# Designing a minibinder for FlgN

The target is the FlgN protein from Flavonifractor plautii.

Target sequence: MEYSDYLALLSELCQLFDQISHVEQQKIDAVQGHALDELNEAMKREQALTLALRGCEQKRETLLTGLGLTGISLRDMPSHCPPEYRAETSRMVEQVLKGYAVLQAAQGSARTLTELELRRVDGELARRGVEPDAESHYQASPARPTGMKTDFRA

Starting minibinder: QLFRQLLIIAKDSLEELIEIFIFMFVGGKPDEKKKQEIEQRFARAEREIAAVERAEVQAERAKEKEESQ

Computed backbone of the complex, before any changes:
Amino acid sequence: MEYSDYLALLSELCQLFDQISHVEQQKIDAVQGHALDELNEAMKREQALTLALRGCEQKRETLLTGLGLTGISLRDMPSHCPPEYRAETSRMVEQVLKGYAVLQAAQGSARTLTELELRRVDGELARRGVEPDAESHYQASPARPTGMKTDFRA
Amino acid sequence: QLFRQLLIIAKDSLEELIEIFIFMFVGGKPDEKKKQEIEQRFARAEREIAAVERAEVQAERAKEKEESQ
Repeated sequence: MEYSDYLALLSELCQLFDQISHVEQQKIDAVQGHALDELNEAMKREQALTLALRGCEQKRETLLTGLGLTGISLRDMPSHCPPEYRAETSRMVEQVLKGYAVLQAAQGSARTLTELELRRVDGELARRGVEPDAESHYQASPARPTGMKTDFRA
Repeated sequence: QLFRQLLIIAKDSLEELIEIFIFMFVGGKPDEKKKQEIEQRFARAEREIAAVERAEVQAERAKEKEESQ
């Protein structure tokens, strides 16, 4: 029963990878359309999915420890799982790795387009003679409880 | 401009996500220092996205204050 929980976790991971890949496409579309609200929404969703992925990683550590498989990598799981689960484990591992490869490609595309658009915007500001003060003003903040300010509309 | 600020944050968020995946796929025992770096990057991304929302509000208030300046 507990090993089936690990397989359920791998399914969750595939779903997260797919959702994050969709967010990367949303970012691409927002950057290309110069859509501030759409980009902000995509980035909020990316943050939420990143936290879910962190939760998934913590579950993975807990499940592997409970199964006596601490330190076994994703790729090595078919060699260490109960024999009756070997074929399903191999299938799920390949799906996870495929989903990761798709995600990596989507992130690469989004990063490239974001960097190009940032250079275009910077060139536009330079032609207008605008100094980028606002960037330095909001660049680095110490860690703080940002969510606690939801009670105030500042 | 706020769009420029979002582009900068979007670039940084992608790096943090990639680092998390690499950390997971190594499959080994995580270094405590590496875990702390990941936690700091998560907190930073959260703050930066919230800062964009505050910048939108400030932009509206800056329009009003430009008239008094």

All structures here are computed, and so is every verdict on whether a replacement strengthens, weakens or maintains binding; nothing was measured.

## Contacts along the binder's three helices

The first candidate carries I8M, and predicted affinity falls. In the starting design, I8 on the binder's first helix rests against target L118. With methionine, the complex cannot be placed reliably, so there are no new contacts to read. A compact, branched side chain may suit that leucine better than a long, flexible one. The starting design remains the template.

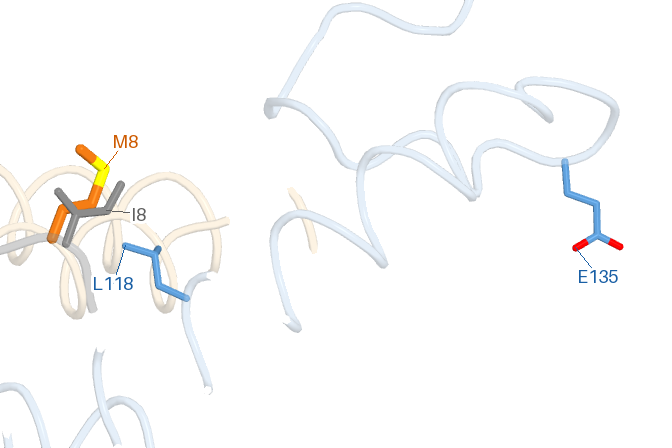
The binder's I8M replacement beside target L118 and E135, with the old side chain in gray, the new one in orange and target residues in blue. Here and below, any dashes link polar atoms that lie close in one sampled model; the text counts only contacts that most of the models share.

With F21W, on the second helix, predicted affinity rises. The phenylalanine sits among target F17, L53, Y100 and L103. Tryptophan keeps L53 but otherwise lies against R54 and E57, and the binder shifts. Binder F3 picks up target A35, I18 reaches target E46, and F25 gains a backbone hydrogen bond to target R60. Meanwhile, target R54 loses its salt bridge with binder E39 and its contact with binder F42. The broad indole plausibly covers the aliphatic stems of the charged residues well, though the benefit could also come from the new seating. This candidate becomes the template.

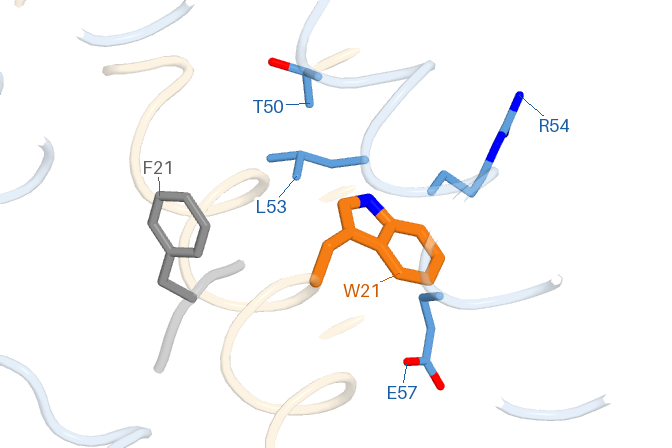
F21W with target T50, L53, R54 and E57, the old binder laid onto the new pose.

F42N, on the third helix, makes predicted affinity fall sharply. The template's F42 covers target Q47, T50 and L51, whereas the asparagine candidate has no dependable binding mode. A small polar amide is probably a poor substitute for a ring over the threonine methyl and the leucine. F42 stays.

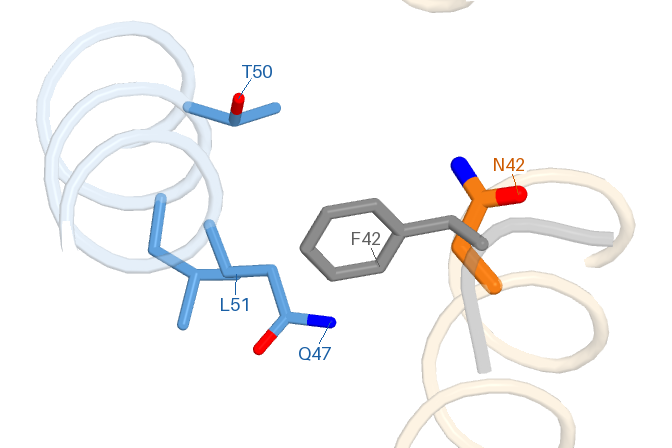
F42N near target Q47, T50 and L51, the variant laid onto the earlier design's pose.

Farther along that helix, E60T leaves predicted affinity essentially unchanged. Binder E60 lies near target D37, an unfavorable pairing of negative charges, and threonine makes no consistent contact at all. The repulsion may simply cost little at this spot. The replacement is not carried forward.

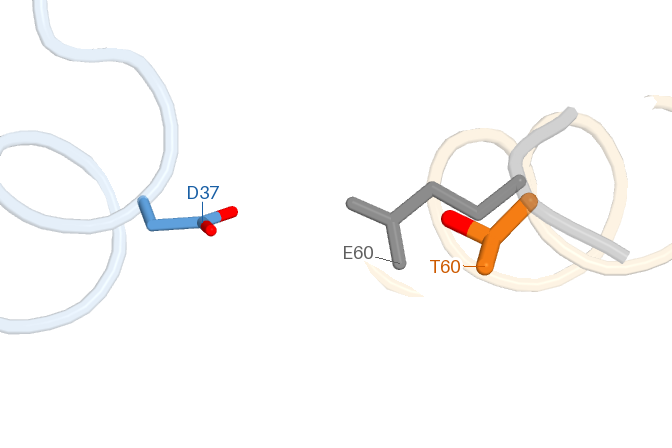
The binder's E60T replacement and target D37.

## The end of the second helix and the third helix

Predicted affinity falls steeply with V26H. Binder V26 meets target L74 in two ways, through nonpolar contact and through a hydrogen bond between their backbones. With histidine, no trustworthy pose emerges. A larger, more polar ring may be hard to fit where the main chains approach so closely. The template keeps its valine.

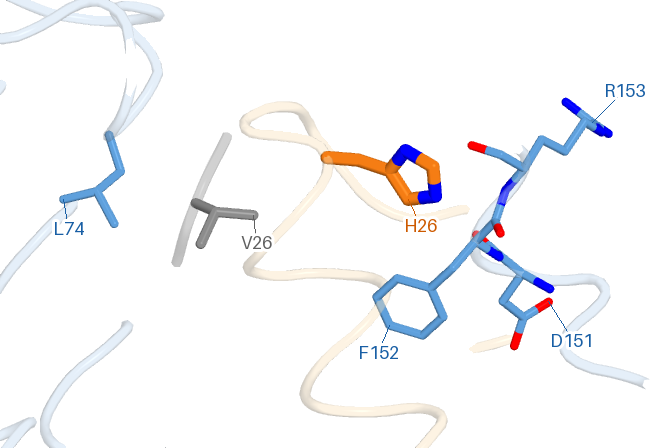
V26H with target L74, D151, F152 and R153, the variant laid onto the earlier design's pose.

The next candidate combines Q1A and V26I, and predicted affinity falls by a wide margin. At the binder's N-terminus, neither glutamine nor alanine holds a steady contact with the target. I26 retains both the backbone hydrogen bond and the nonpolar contact with target L74. The contacts therefore do not explain the loss, and it cannot be assigned to either replacement alone. Both are dropped.

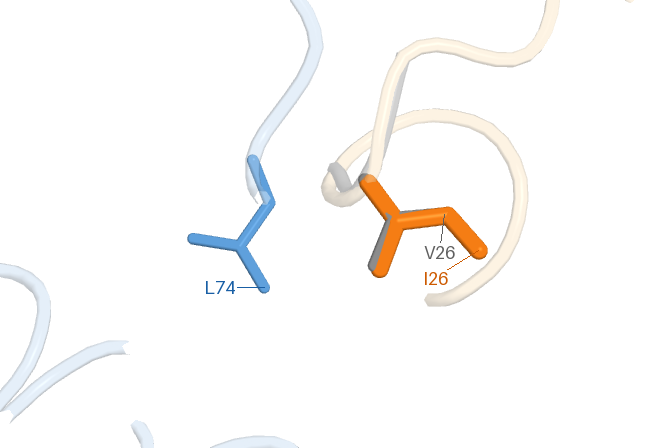
The binder's V26I replacement beside target L74.

V52F brings a large fall in predicted affinity. On the third helix, V52 only grazes target L36 and N40, and phenylalanine there leaves the binder's placement uncertain. Light contact need not mean spare room: the ring might crowd the target or the binder's own helices. The template is unchanged.

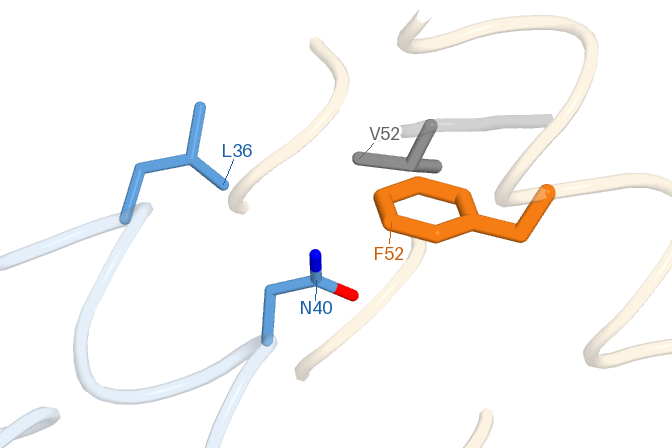
The binder's V52F replacement near target L36 and N40.

With I38L, also on the third helix, predicted affinity rises substantially. Neither side chain touches the target consistently. Elsewhere, contacts are actually lost: binder L7 with target T114, binder I18 with target E46, and the nonpolar contact of binder E53 with target K44. None of this accounts for the gain. Leucine generally favors helices more than isoleucine does, so an effect on the binder's own fold is possible, but that is conjecture. L38 joins W21 in the template.

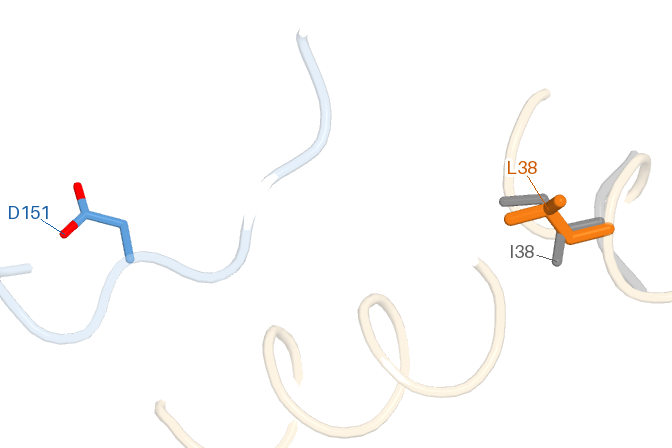
The binder's I38L replacement, shown with target D151.

## The faces of the first and third helices

Predicted affinity falls when F3Y is introduced. Near the start of the first helix, F3 nestles among target V31, H34, A35, L36 and L39. Tyrosine keeps H34 and L36, reaches V121 and E117, and hydrogen-bonds to the glutamate, but it gives up V31, A35 and L39. Nearby, binder L2 loses target L36, and binder L7 trades target V31 for L39. The hydroxyl seems to draw the ring away from a largely hydrophobic niche, at a cost the hydrogen bond does not repay. F3 is retained.

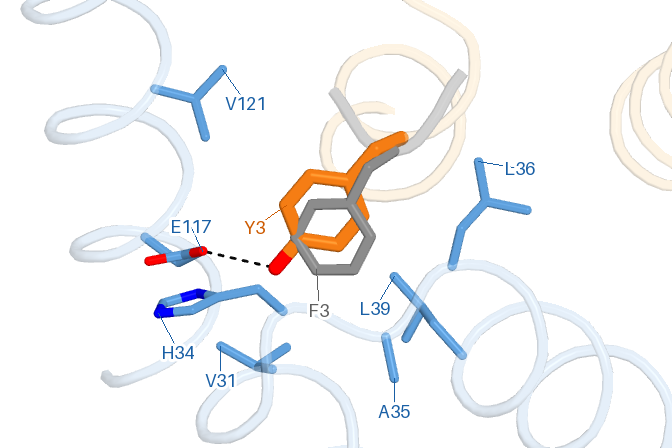
F3Y among target V31, H34, A35, L36, L39, E117 and V121.

F42N is tried on the template that now contains L38, and predicted affinity falls. This time the asparagine can be placed, and it hydrogen-bonds to target Q47. The ring's coverage of Q47, T50 and L51 is gone, however, which suggests that burying this surface matters more than a polar link at its edge. The template stays as it is.

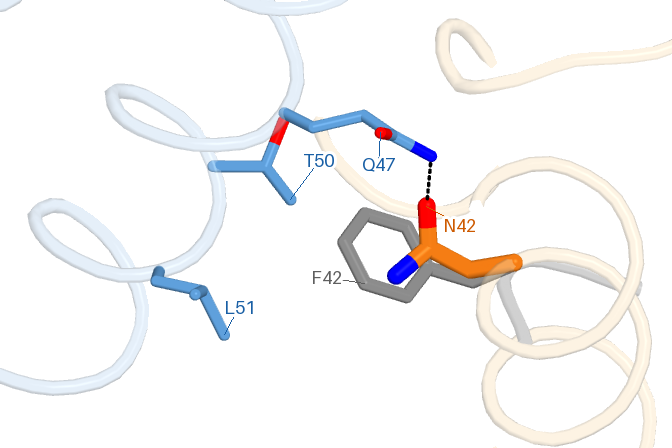
The binder's F42N replacement beside target Q47, T50 and L51.

For K11L together with I49L, predicted affinity rises. On the first helix, K11 leans on target E115 and L118; leucine keeps these and adds R111, T114 and Y138. On the third helix, I49 touches target M43 and K44 and has a backbone hydrogen bond to N40, while L49 makes nonpolar contact with all of them, without that bond. Binder L7 also regains target T114 and I8 reaches target S136, although F3 loses target A35. The wider hydrophobic footprint at position 11 is an appealing explanation, but neither replacement is tested alone. Both enter the template.

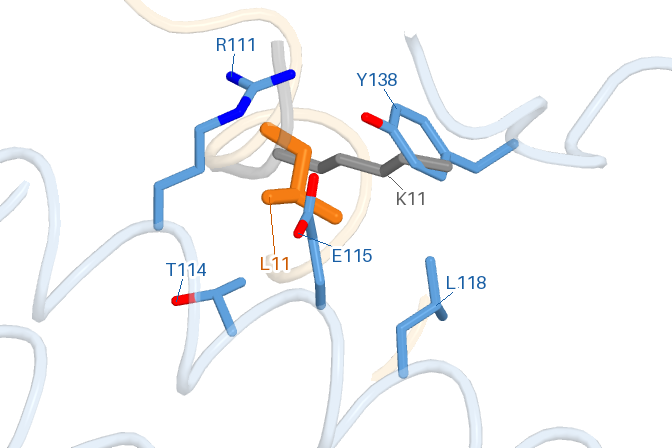
K11L surrounded by target R111, T114, E115, L118 and Y138.

Following this with L49F makes predicted affinity fall markedly. Phenylalanine meets the same target residues as leucine: N40, M43 and K44. Elsewhere, binder E60 comes close to the like-charged target D37, and binder I8 loses target S136. These modest differences hardly explain so large a loss, though the rigid ring may fit less comfortably against the target helix. L49 is kept.

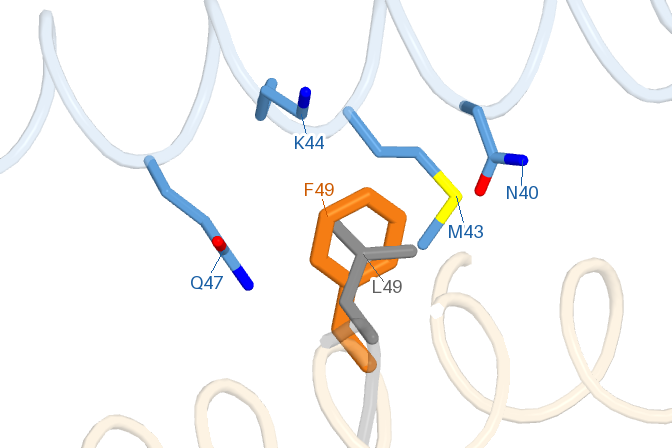
The binder's L49F replacement against target N40, M43, K44 and Q47.

## The second helix's phenylalanines and the third helix's surface

F25M produces a large fall in predicted affinity. The template's F25 sits among target L9, L10, L13, C56 and R60, with backbone hydrogen bonds to E57 and R60. Methionine touches L13, C56, E57 and R60, but L9, L10 and the hydrogen bonds are lost, and the binder adopts a different pose. The ring probably anchors this end of the second helix in a way that a slender, flexible chain cannot. The replacement is discarded.

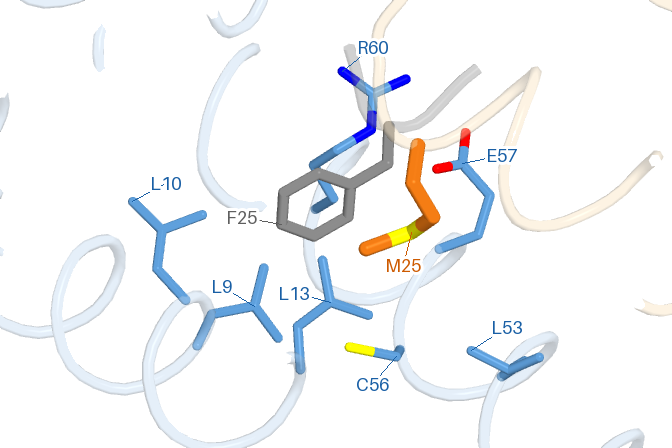
F25M with target L9, L10, L13, L53, C56, E57 and R60.

Predicted affinity falls heavily with F23I. Binder F23 has no lasting target contact, while isoleucine touches target E57 in a shifted pose. Binder R4 gains target L118, but the second helix loses the contacts of L14, E15 and I18 with target E46, Q107 and L53, respectively. F23 may help hold the binder in the shape that presents this helix. It remains in the template.

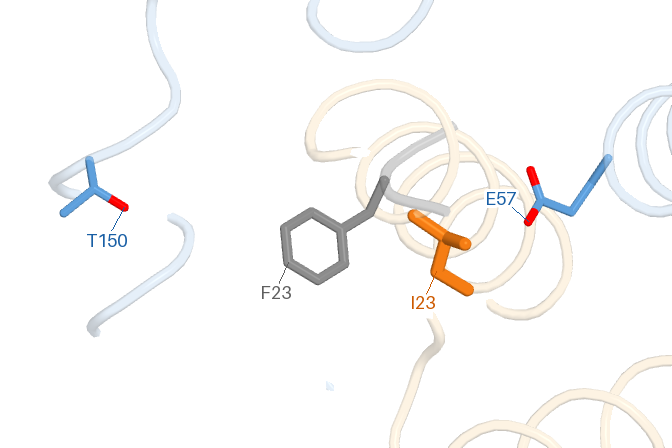
The binder's F23I replacement, shown with target E57 and T150.

Back on the third helix, F42M makes predicted affinity fall considerably. Methionine preserves the contacts with target T50 and L51 but not the one with Q47. Taken with the asparagine candidates, this suggests that hydrophobicity alone is insufficient and that the site prefers a broad, flat ring. F42 stays in place.

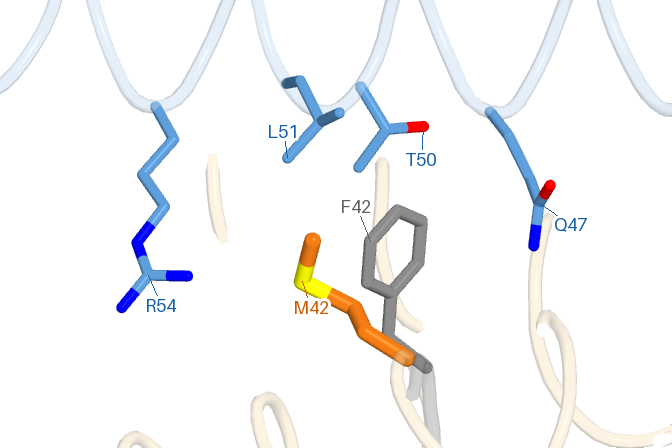
F42M beside target Q47, T50, L51 and R54.

With A55R, predicted affinity holds about level. The alanine, on the third helix, makes no regular target contact, and arginine merely brushes target E135. The charges are complementary, but so glancing an encounter presumably contributes little. The replacement is not adopted.

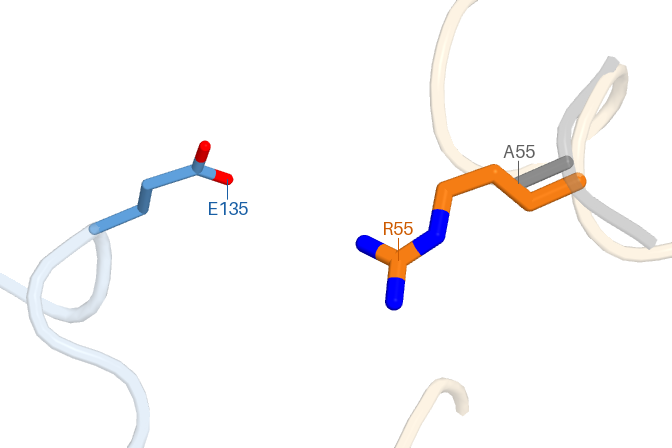
The binder's A55R replacement near target E135.

## What FlgN wants from a binder

The best design carries K11L, F21W, I38L and I49L. Its predicted affinity is far above that of the starting design, and its interface is modelled with confidence.

Final sequence: QLFRQLLIIALDSLEELIEIWIFMFVGGKPDEKKKQELEQRFARAERELAAVERAEVQAERAKEKEESQ

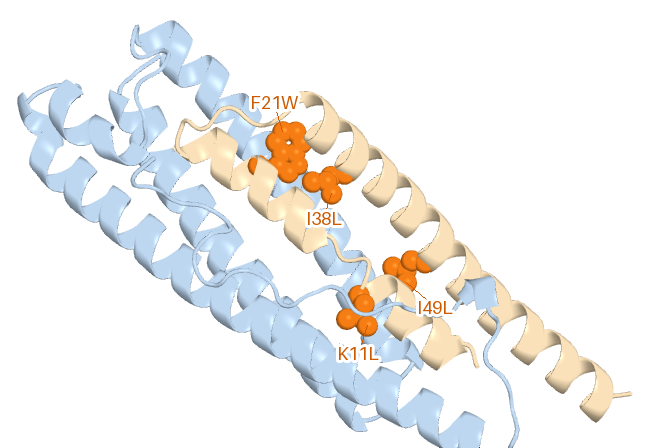
The whole final complex, with the target in pale blue, the binder in pale orange and the side chains that differ from the start as orange spheres.

The predictions favor an extended, mostly hydrophobic interface drawing on all three binder helices. On the first, they favor phenylalanine at position 3, against target V31, H34, L36 and L39, and isoleucine at position 8, against target L118. Leucine at position 11 fits the patch around target T114, L118 and Y138, although its benefit is seen only together with L49. Binder L6 and L7, and the salt bridge from binder R4 to target D122, also contribute contacts but are untested.

On the second helix, the computed preference is for tryptophan at position 21, across target L53, R54 and E57, and phenylalanine at position 25, beside target L9, L10 and L13. Valine is the safest choice at position 26, next to target L74. On the third helix, the models favor phenylalanine at position 42, over target Q47, T50 and L51, and leucine rather than phenylalanine at position 49, by target M43. Binder F23 and L38 are also favored, despite making no steady target contact.

The predictions argue against exchanging the rings at positions 25 and 42 for methionine, sacrificing nonpolar contact for a hydrogen bond at positions 3 and 42, and introducing rings at positions 26, 49 and 52. Adjusting charge at positions 55 and 60 makes little difference to predicted affinity.